# Mutating a minibinder against a lettuce GST domain protein

The starting design was a 67-residue minibinder with two helices joined by a loop, an acidic N-terminus and a long hydrophobic stretch in the first helix. It had no reliable placement on its target, a GST N-terminal domain-containing protein from Lactuca. All structures and binding outcomes here were predicted by a computer model, and none was measured.

Target sequence: MVLKVYADRLSQPSRSVLLFCKIIGIDFEEIQVEVLKNQRFSPEYKAINPMSQVPAIVHGHFKLFESHAILIYLSCSFPGVANHWYPSDVSKRAKIHSVLDWHHSNLHRGSVGLILNTIMAPKGFPSSPQAAKEAEKILMKSLYKLETFWLKDGSFLVGSSHHRLQISV

Starting binder: DDDDDDELLLIVVILVFEVEMKVKMVALAKRYSGDGNEDAVDEFVKQFDDDFKEVVDEVVREYRRRR

The two are predicted to dock like this:
Amino acid sequence: MVLKVYADRLSQPSRSVLLFCKIIGIDFEEIQVEVLKNQRFSPEYKAINPMSQVPAIVHGHFKLFESHAILIYLSCSFPGVANHWYPSDVSKRAKIHSVLDWHHSNLHRGSVGLILNTIMAPKGFPSSPQAAKEAEKILMKSLYKLETFWLKDGSFLVGSSHHRLQISV
Amino acid sequence: DDDDDDELLLIVVILVFEVEMKVKMVALAKRYSGDGNEDAVDEFVKQFDDDFKEVVDEVVREYRRRR
């Protein structure tokens, strides 16, 4: 059974799932759900994800949404996926979930909030100057914590330390 | 040391996209202040599609090199 990934590459959570599948070599079918054409709200897509958001997956009869839950499912459900993606050690799992929860509540909330209330306003997304200012505050605080805490001792980015992306704010 | 890097690769998948987007988000936020320009949205969409292709190729190559 071929994994189906319903995604829009404009969506950051969609890109995370697509990237993960490509890194680990999962065979999948990418099905585009165009956010800017409101395809998330179609009856066909609501039958897969009633929350009308991307990404979502269909794996046989199994349907799942929420990008972080999808990443965990994929880490555990395909043969040949290395254990380091989601190890059984409780402390390592707790740290993975801590970063994933922090990302949802902080970095993603700030970045999507700013984009929707500024760049996407001409495409009909609801916007307000107050929401844009709050999202920017959350985003800048999150980028600071990413640089000073989550990545502080890390050559954790793709590649070796020779290819480390420089983070400045 | 190397085992610690392997144990946190799921975190790296998520954070790579956020790091690659950091400079662009800050620059767009500063440039876009108060201006609802539809051309800026189209450029944003195109830039992310191009960046996605480049980041995917880079990440896949590096992961396979480490293995």
């Amino acid at each position: 059974m071929v994994l189906k990934v319903y995604a829009d590459r404009l969506s950051q959570p969609s890109r995370s799932v697509l990237l993960f599948c490509k890194i680990i070599g999962i065979d999948f079918e990418e099905i585009q759900v165009e956010v800017l054409k409101n395809q998330r709200f179609s009856p066909e897509y609501k039958a897969i994800n009633p929350m009308s958001q991307v990404p979502a997956i269909v794996h046989g009869h199994f349907k799942l949404f929420e990008s972080h839950a999808i990443l965990i499912y994929l880490s555990c459900s395909f043969p040949g996926v290395a254990n380091h993606w989601y190890p059984s050690d409780v402390s390592k799992r707790a740290k993975i979930h801590s970063v994933l929860d922090w990302h949802h509540s902080n970095l993603h909330r700030g970045s999507v909030g700013l984009i929707l209330n500024t760049i996407m306003a001409p495409k009909g997304f609801p916007s307000s100057p107050q929401a844009a200012k709050e999202a920017e505050k959350i985003l800048m605080k999150s980028l600071y914590k990413l640089e000073t805490f989550w990545l502080k001792d890390g050559s954790f980015l793709v590649g070796s330390s020779h290819h480390r992306l420089q983070i400045s704010v | 040391d190397d085992d610690d890097d392997d144990e946190l690769l799921l975190i790296v998948v998520i954070l790579v996209f956020e790091v690659e987007m950091k400079v662009k988000m800050v620059a767009l936020a500063k440039r876009y202040s108060g201006d609802g320009n539809e051309d800026a949205v189209d450029e944003f969409v195109k830039q992310f599609d191009d960046d996605f292709k480049e980041v995917v190729d880079e990440v896949v190559r590096e992961y396979r090199r480490r293995r």

Each step made one mutation in the binder and was compared with the parent sequence, meaning the best design up to that point.

## Step 1: L28I

Binder L28, in the first helix, had no assignable contacts because the complex was unsettled. Changing it to isoleucine left computed binding about level. The mutant also failed to find a dependable position, and the parent sequence stayed.

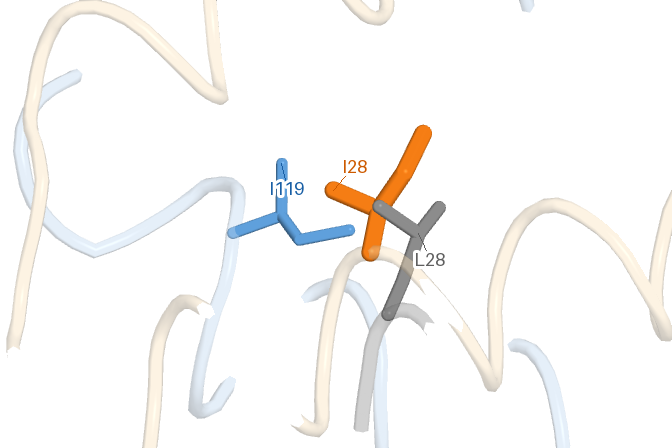
L28I is shown near target I119, with the old side chain in gray, the new one in orange and target residues in blue. Dashes in these pictures mark polar contacts in a single prediction; the discussion ignores those that don't recur across predictions.

## Step 2: V16M

V16M lengthened another first-helix side chain with no established partners. It was predicted to be harmless but brought no gain. Placement remained uncertain, and the mutation was set aside.

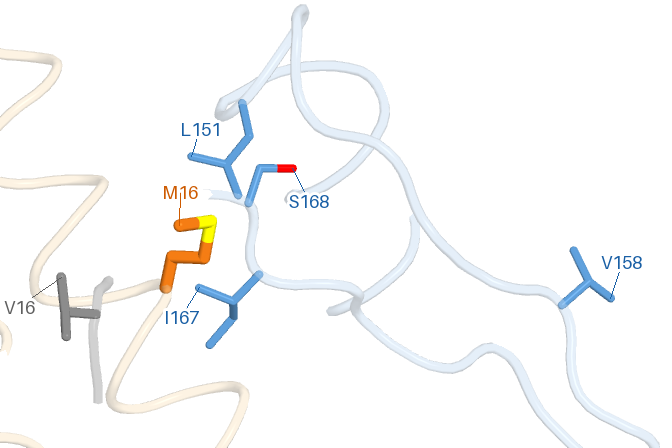
V16M is shown with target L151, V158, I167 and S168.

## Step 3: V12L

Binder V12, one turn earlier, likewise had no defined contacts. With leucine there, computed binding went up, and V12L entered the parent sequence. The binder now took a credible position, with L12 against target W150 and L151. Leucine's extra reach probably let it engage this hydrophobic patch and anchor the helix.

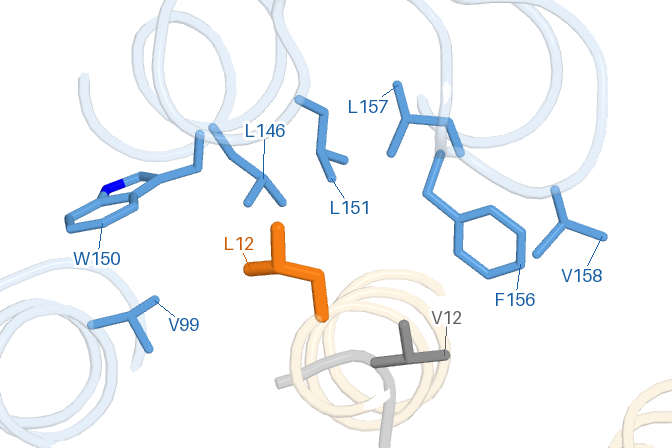
V12L is shown among target residues including L146, W150, L151 and F156.

## Step 4: S33R

Binder S33, in the connecting loop, only grazed target T118 and I119. Arginine was predicted to be harmful and was rejected. The binder lost its settled placement, leaving no contacts to interpret, though a long charged side chain may fit poorly beside these uncharged residues.

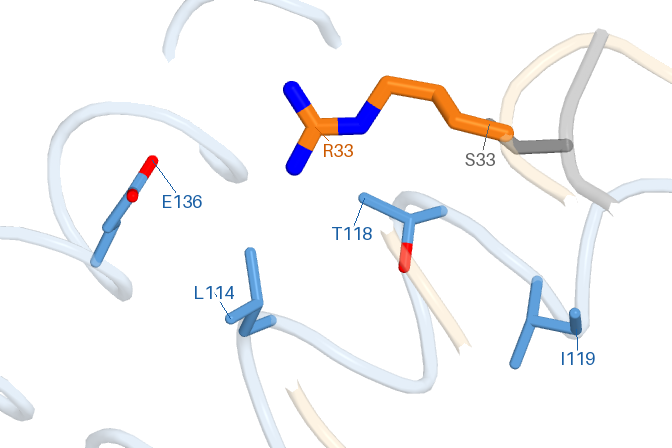
S33R is shown with target L114, T118, I119 and E136.

## Step 5: V60L

Binder V60, in the second helix, rested on target K22 and I23. The leucine variant was inferior by the score and was dropped. Its placement was again uncertain. This site may have had little room for a larger side chain.

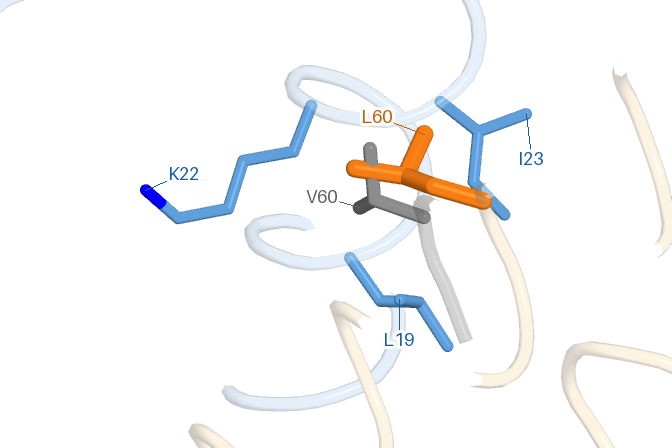
V60L is shown with target L19, K22 and I23.

## Step 6: K30N

Binder K30, in the first helix, formed a salt bridge with target E136. Computed binding went down with asparagine, so lysine stayed. The mutant had no trustworthy docking position, perhaps because a short neutral amide could not replace the charge pair.

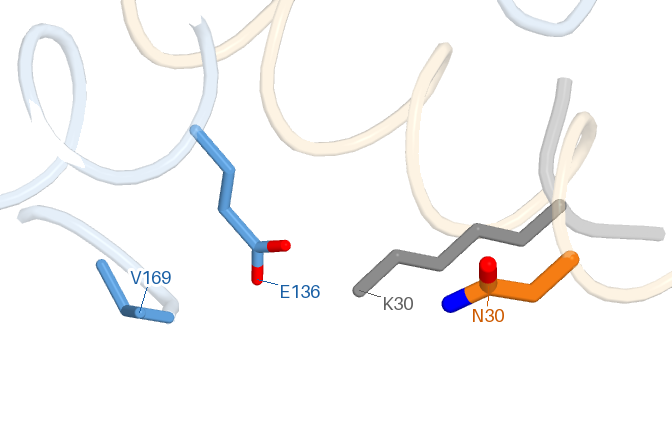
K30N is shown with target E136 and V169.

## Step 7: V19K

Binder V19 lay against target L143 and L146 from the first helix. Lysine was predicted to be helpful and was carried forward. K19 kept both leucine contacts and added a salt bridge to target E147. Lysine likely suited this boundary because its carbon chain could cover hydrophobic surface while its amine reached the acid. Elsewhere, binder F44 traded target M120 for L10, and binder I14 left target F20.

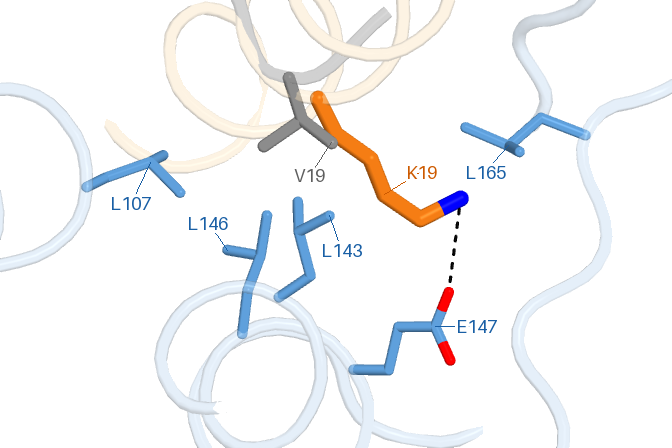
V19K is shown with target residues including L143, L146 and E147.

## Step 8: F52W

Binder F52, in the second helix, packed against target R9, R15 and L18. Tryptophan lowered computed binding and was not kept. W52 touched the same residues, and binder V26 even gained target L139, so the contacts did not explain the decline.

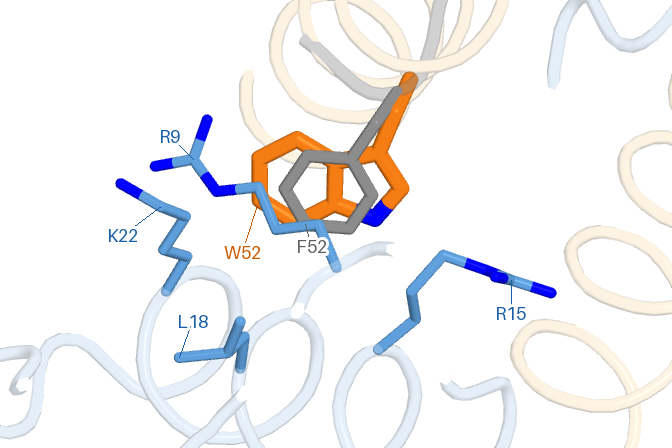
F52W is shown with target R9, R15, L18 and K22.

## Step 9: K22D

Binder K22, in the first helix, hydrogen-bonded to target Q12 and S111 and packed on S111 and L139, with its positive charge close to target R15. The aspartate variant was superior by the score and became the parent sequence. D22 retained both hydrogen bonds and lay against L139 and L143. Relief of repulsion from R15 was the likeliest reason for the gain. Binder E18 also gained a hydrogen bond to target S16, and binder M25 reached target S111 and L114, while binder L15 left target H103.

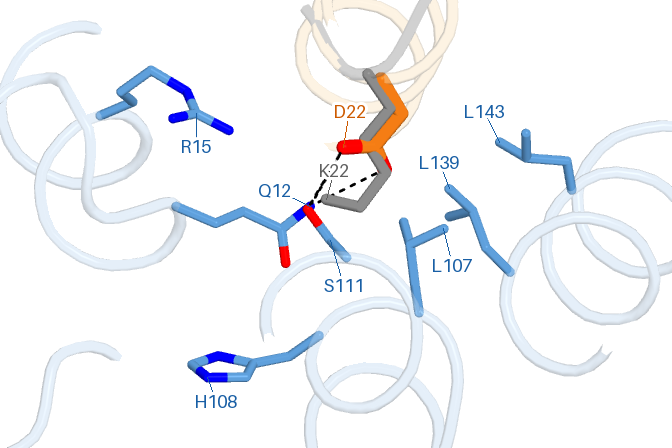
K22D is shown with target residues including Q12, R15, S111, L139 and L143.

## Step 10: R64Q

Binder R64, late in the second helix, hydrogen-bonded to the backbone of target K22. Glutamine made little difference to computed binding, and the parent sequence was retained. Q64 only brushed target I23, while target K92 exchanged its contact with binder E7 for a salt bridge to binder D4. The original hydrogen bond appeared dispensable.

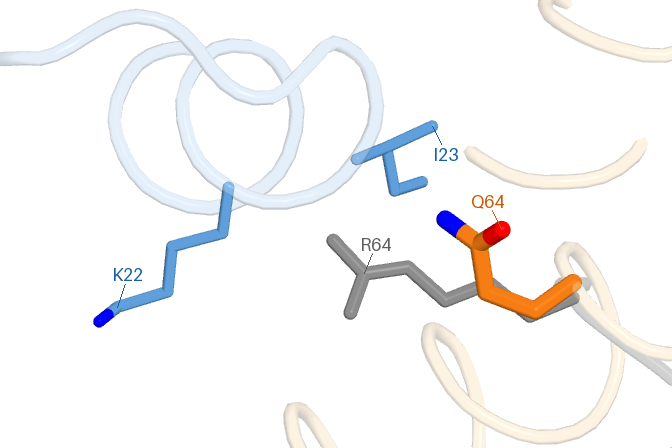
R64Q is shown with target K22 and I23.

## Step 11: N37M

Binder N37, in the loop, made only glancing contact with target P122. Methionine was predicted to be very harmful and was discarded. M37 did pack on P122, but binder M25 and A29 lost target L114 and I119, and binder L10 lost target H84. New contacts from binder L15 and V59 did not make up the difference. Asparagine often supports turns, so replacing it may have disturbed the loop and the adjoining helix.

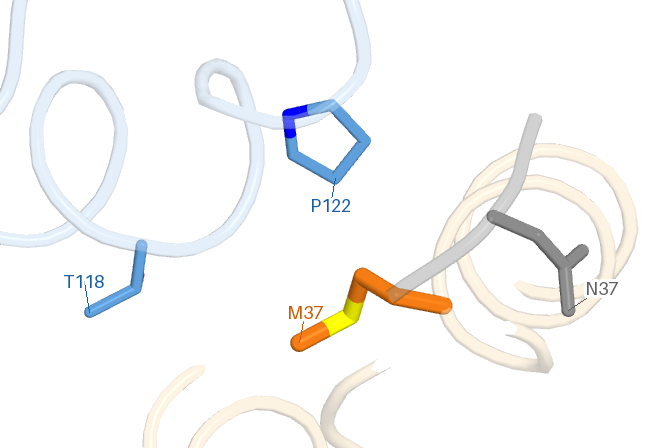
N37M is shown with target T118 and P122, with the old binder laid onto the new pose.

## Step 12: M21N

Binder M21, in the first helix, leaned on target R15. With asparagine, computed binding fell steeply, and methionine stayed. N21 hardly reached R15, and the binder shifted, gaining some contacts but losing those of S33 with target T118 and V41 with target P122, along with the salt bridge from D42 to target K123. Methionine's long nonpolar chain probably helped seat the helix, and asparagine is also a poorer helix former.

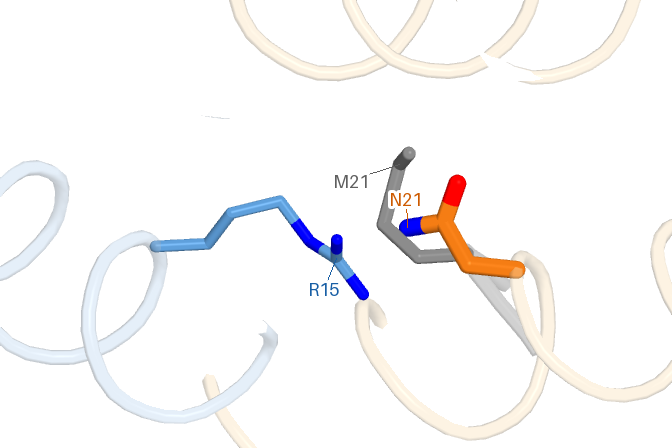
M21N is shown with target R15.

## Step 13: D22V

Binder D22 hydrogen-bonded to target Q12 and S111 and touched L139 and L143. Valine was predicted to be harmless, with no advantage, so aspartate remained. V22 gave up the hydrogen bonds and packed against target L107, L139 and L143. Nonpolar contact could apparently stand in for the polar bonds, suggesting that step 9 owed more to removing a positive charge than to adding a negative one.

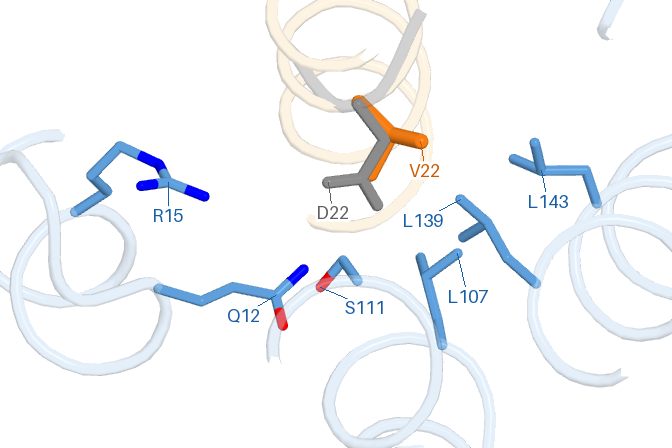
D22V is shown with target Q12, R15, L107, S111, L139 and L143.

## Step 14: E18H

Binder E18, in the first helix, touched target Q12, formed a salt bridge with R15 and hydrogen-bonded to the side chain and backbone of S16. Histidine raised computed binding and joined the parent sequence. H18 kept the side-chain hydrogen bond to S16 and packed against Q12, R15, S16 and H103. Its polar ring may have filled this site well enough to outweigh the lost salt bridge. Binder I14 and L15 also gained target S16 and H103, respectively, while binder L10 and S33 each lost a contact.

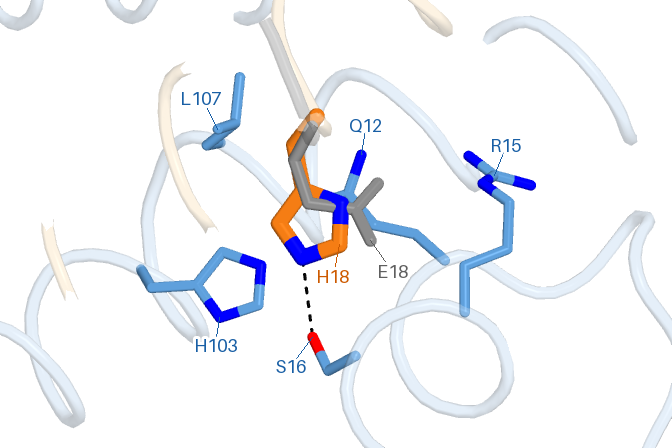
E18H is shown with target Q12, R15, S16, H103 and L107.

## Step 15: V13A

Binder V13, in the first helix, touched F156 on a target strand. The alanine variant was about equal by the score and was not adopted. A13 still reached F156, and binder L9 joined it there, which may have offset the smaller side chain.

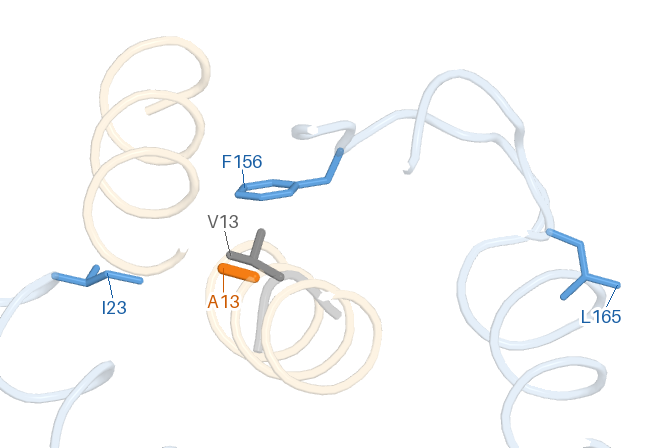
V13A is shown with target I23, F156 and L165.

## Step 16: E62D

Binder E62, in the second helix, also lay against target F156. Shortening it to aspartate left computed binding essentially unchanged, and the parent sequence stood. D62 left F156 and only skimmed target R164 and I167, so the original contact probably contributed little.

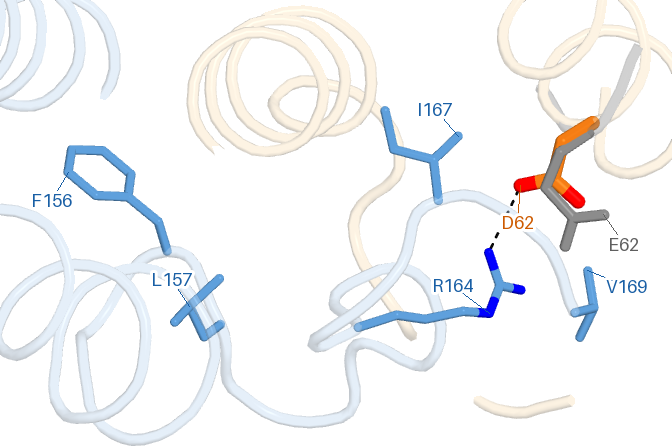
E62D is shown with target residues including F156, R164 and I167.

## Step 17: E58R

Binder E58, a turn earlier, packed on target V158. Reversing its charge with arginine was predicted to be neutral, and glutamate was kept. R58 found no lasting partner. Binder L8 and L9 gained backbone hydrogen bonds to target N83 and H84, while binder L15 and H18 left target H103 and binder M21 left target R15. These changes may have roughly cancelled.

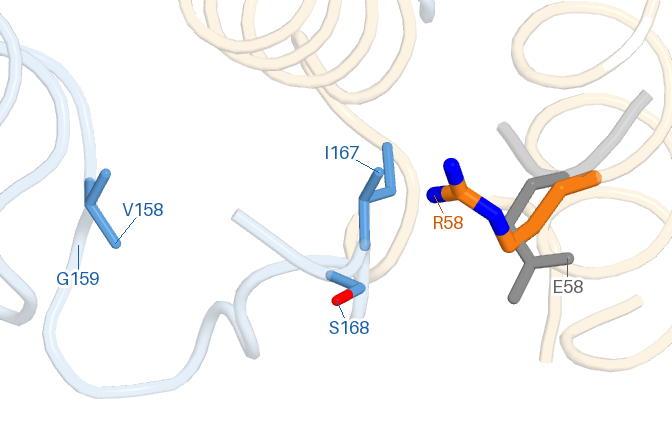
E58R is shown with target V158, G159, I167 and S168.

## Step 18: D22E

In the current parent sequence, binder D22 hydrogen-bonded to target Q12 and S111 and touched L139. Glutamate produced a near tie by the score and was not carried forward. E22 kept those contacts, reached L143 and formed a salt bridge with R15, while binder I14 and L15 lost target S16 and H103. As with valine, the result suggested that pairing with R15 mattered less than avoiding a positive charge beside it.

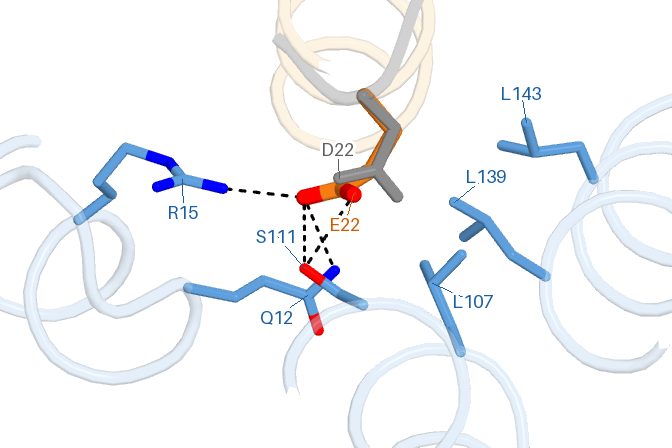
D22E is shown with target Q12, R15, L107, S111, L139 and L143.

## Step 19: M25R

Binder M25, in the first helix, sat against target S111 and I115. Arginine sent computed binding down and was rejected. R25 kept both contacts and added hydrogen bonds to the side chain and backbone of S111, but it placed a positive charge near target R15. As with lysine at position 22, repulsion was the probable cost.

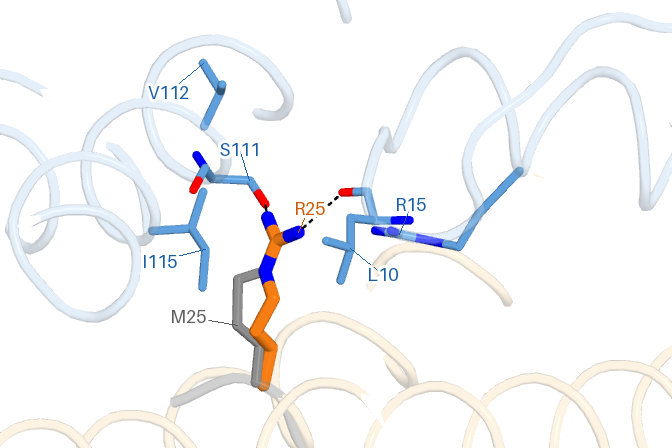
M25R is shown with target residues including R15, S111 and I115.

## The resulting design

The best design carried V12L, V19K, K22D and E18H. It was far superior to the start by the score and had a confidently predicted interface.

Final binder: DDDDDDELLLILVILVFHKEMDVKMVALAKRYSGDGNEDAVDEFVKQFDDDFKEVVDEVVREYRRRR

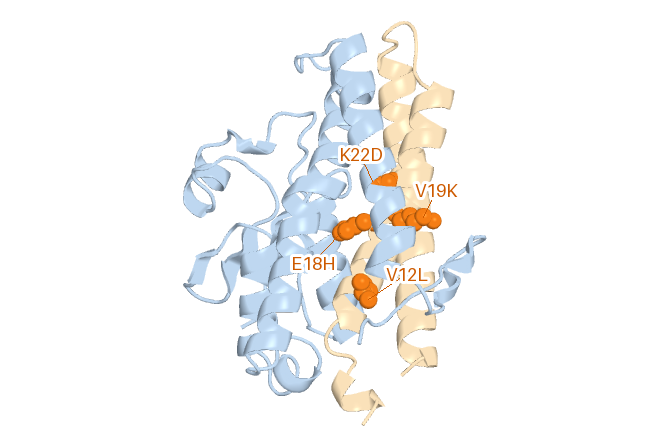
The whole final complex is shown with the target in pale blue, the binder in pale orange and the side chains that differ from the start as orange spheres.

## What the predictions favor for this target

The predictions favored a first helix that laid hydrophobic side chains along the target, with leucine at binder position 12 reaching target W150. Binder L10, I11, L15 and V16 extended this surface across target F20, W85, V99, L146 and L151, although their individual contributions were not established. Position 19 favored lysine, which covered target L143 and L146 while pairing with E147.

The region around target R15 called for close packing without a nearby positive charge. The model preferred histidine to glutamate at binder position 18, and methionine to the polar replacements tried at 21 and 25. Position 22 accepted aspartate, glutamate or valine about equally, with lysine the poorer choice.

In the second helix, the predictions favored keeping binder F52 against target R9, R15 and L18, and V60 against target K22 and I23, since enlarging either lowered computed binding. Binder K30, S33 and N37 also fared better than their replacements, while positions 13, 58, 62 and 64 tolerated the changes tried. The changes to avoid most were M21N and N37M, which caused the largest predicted losses and disturbed contacts well beyond the mutated site.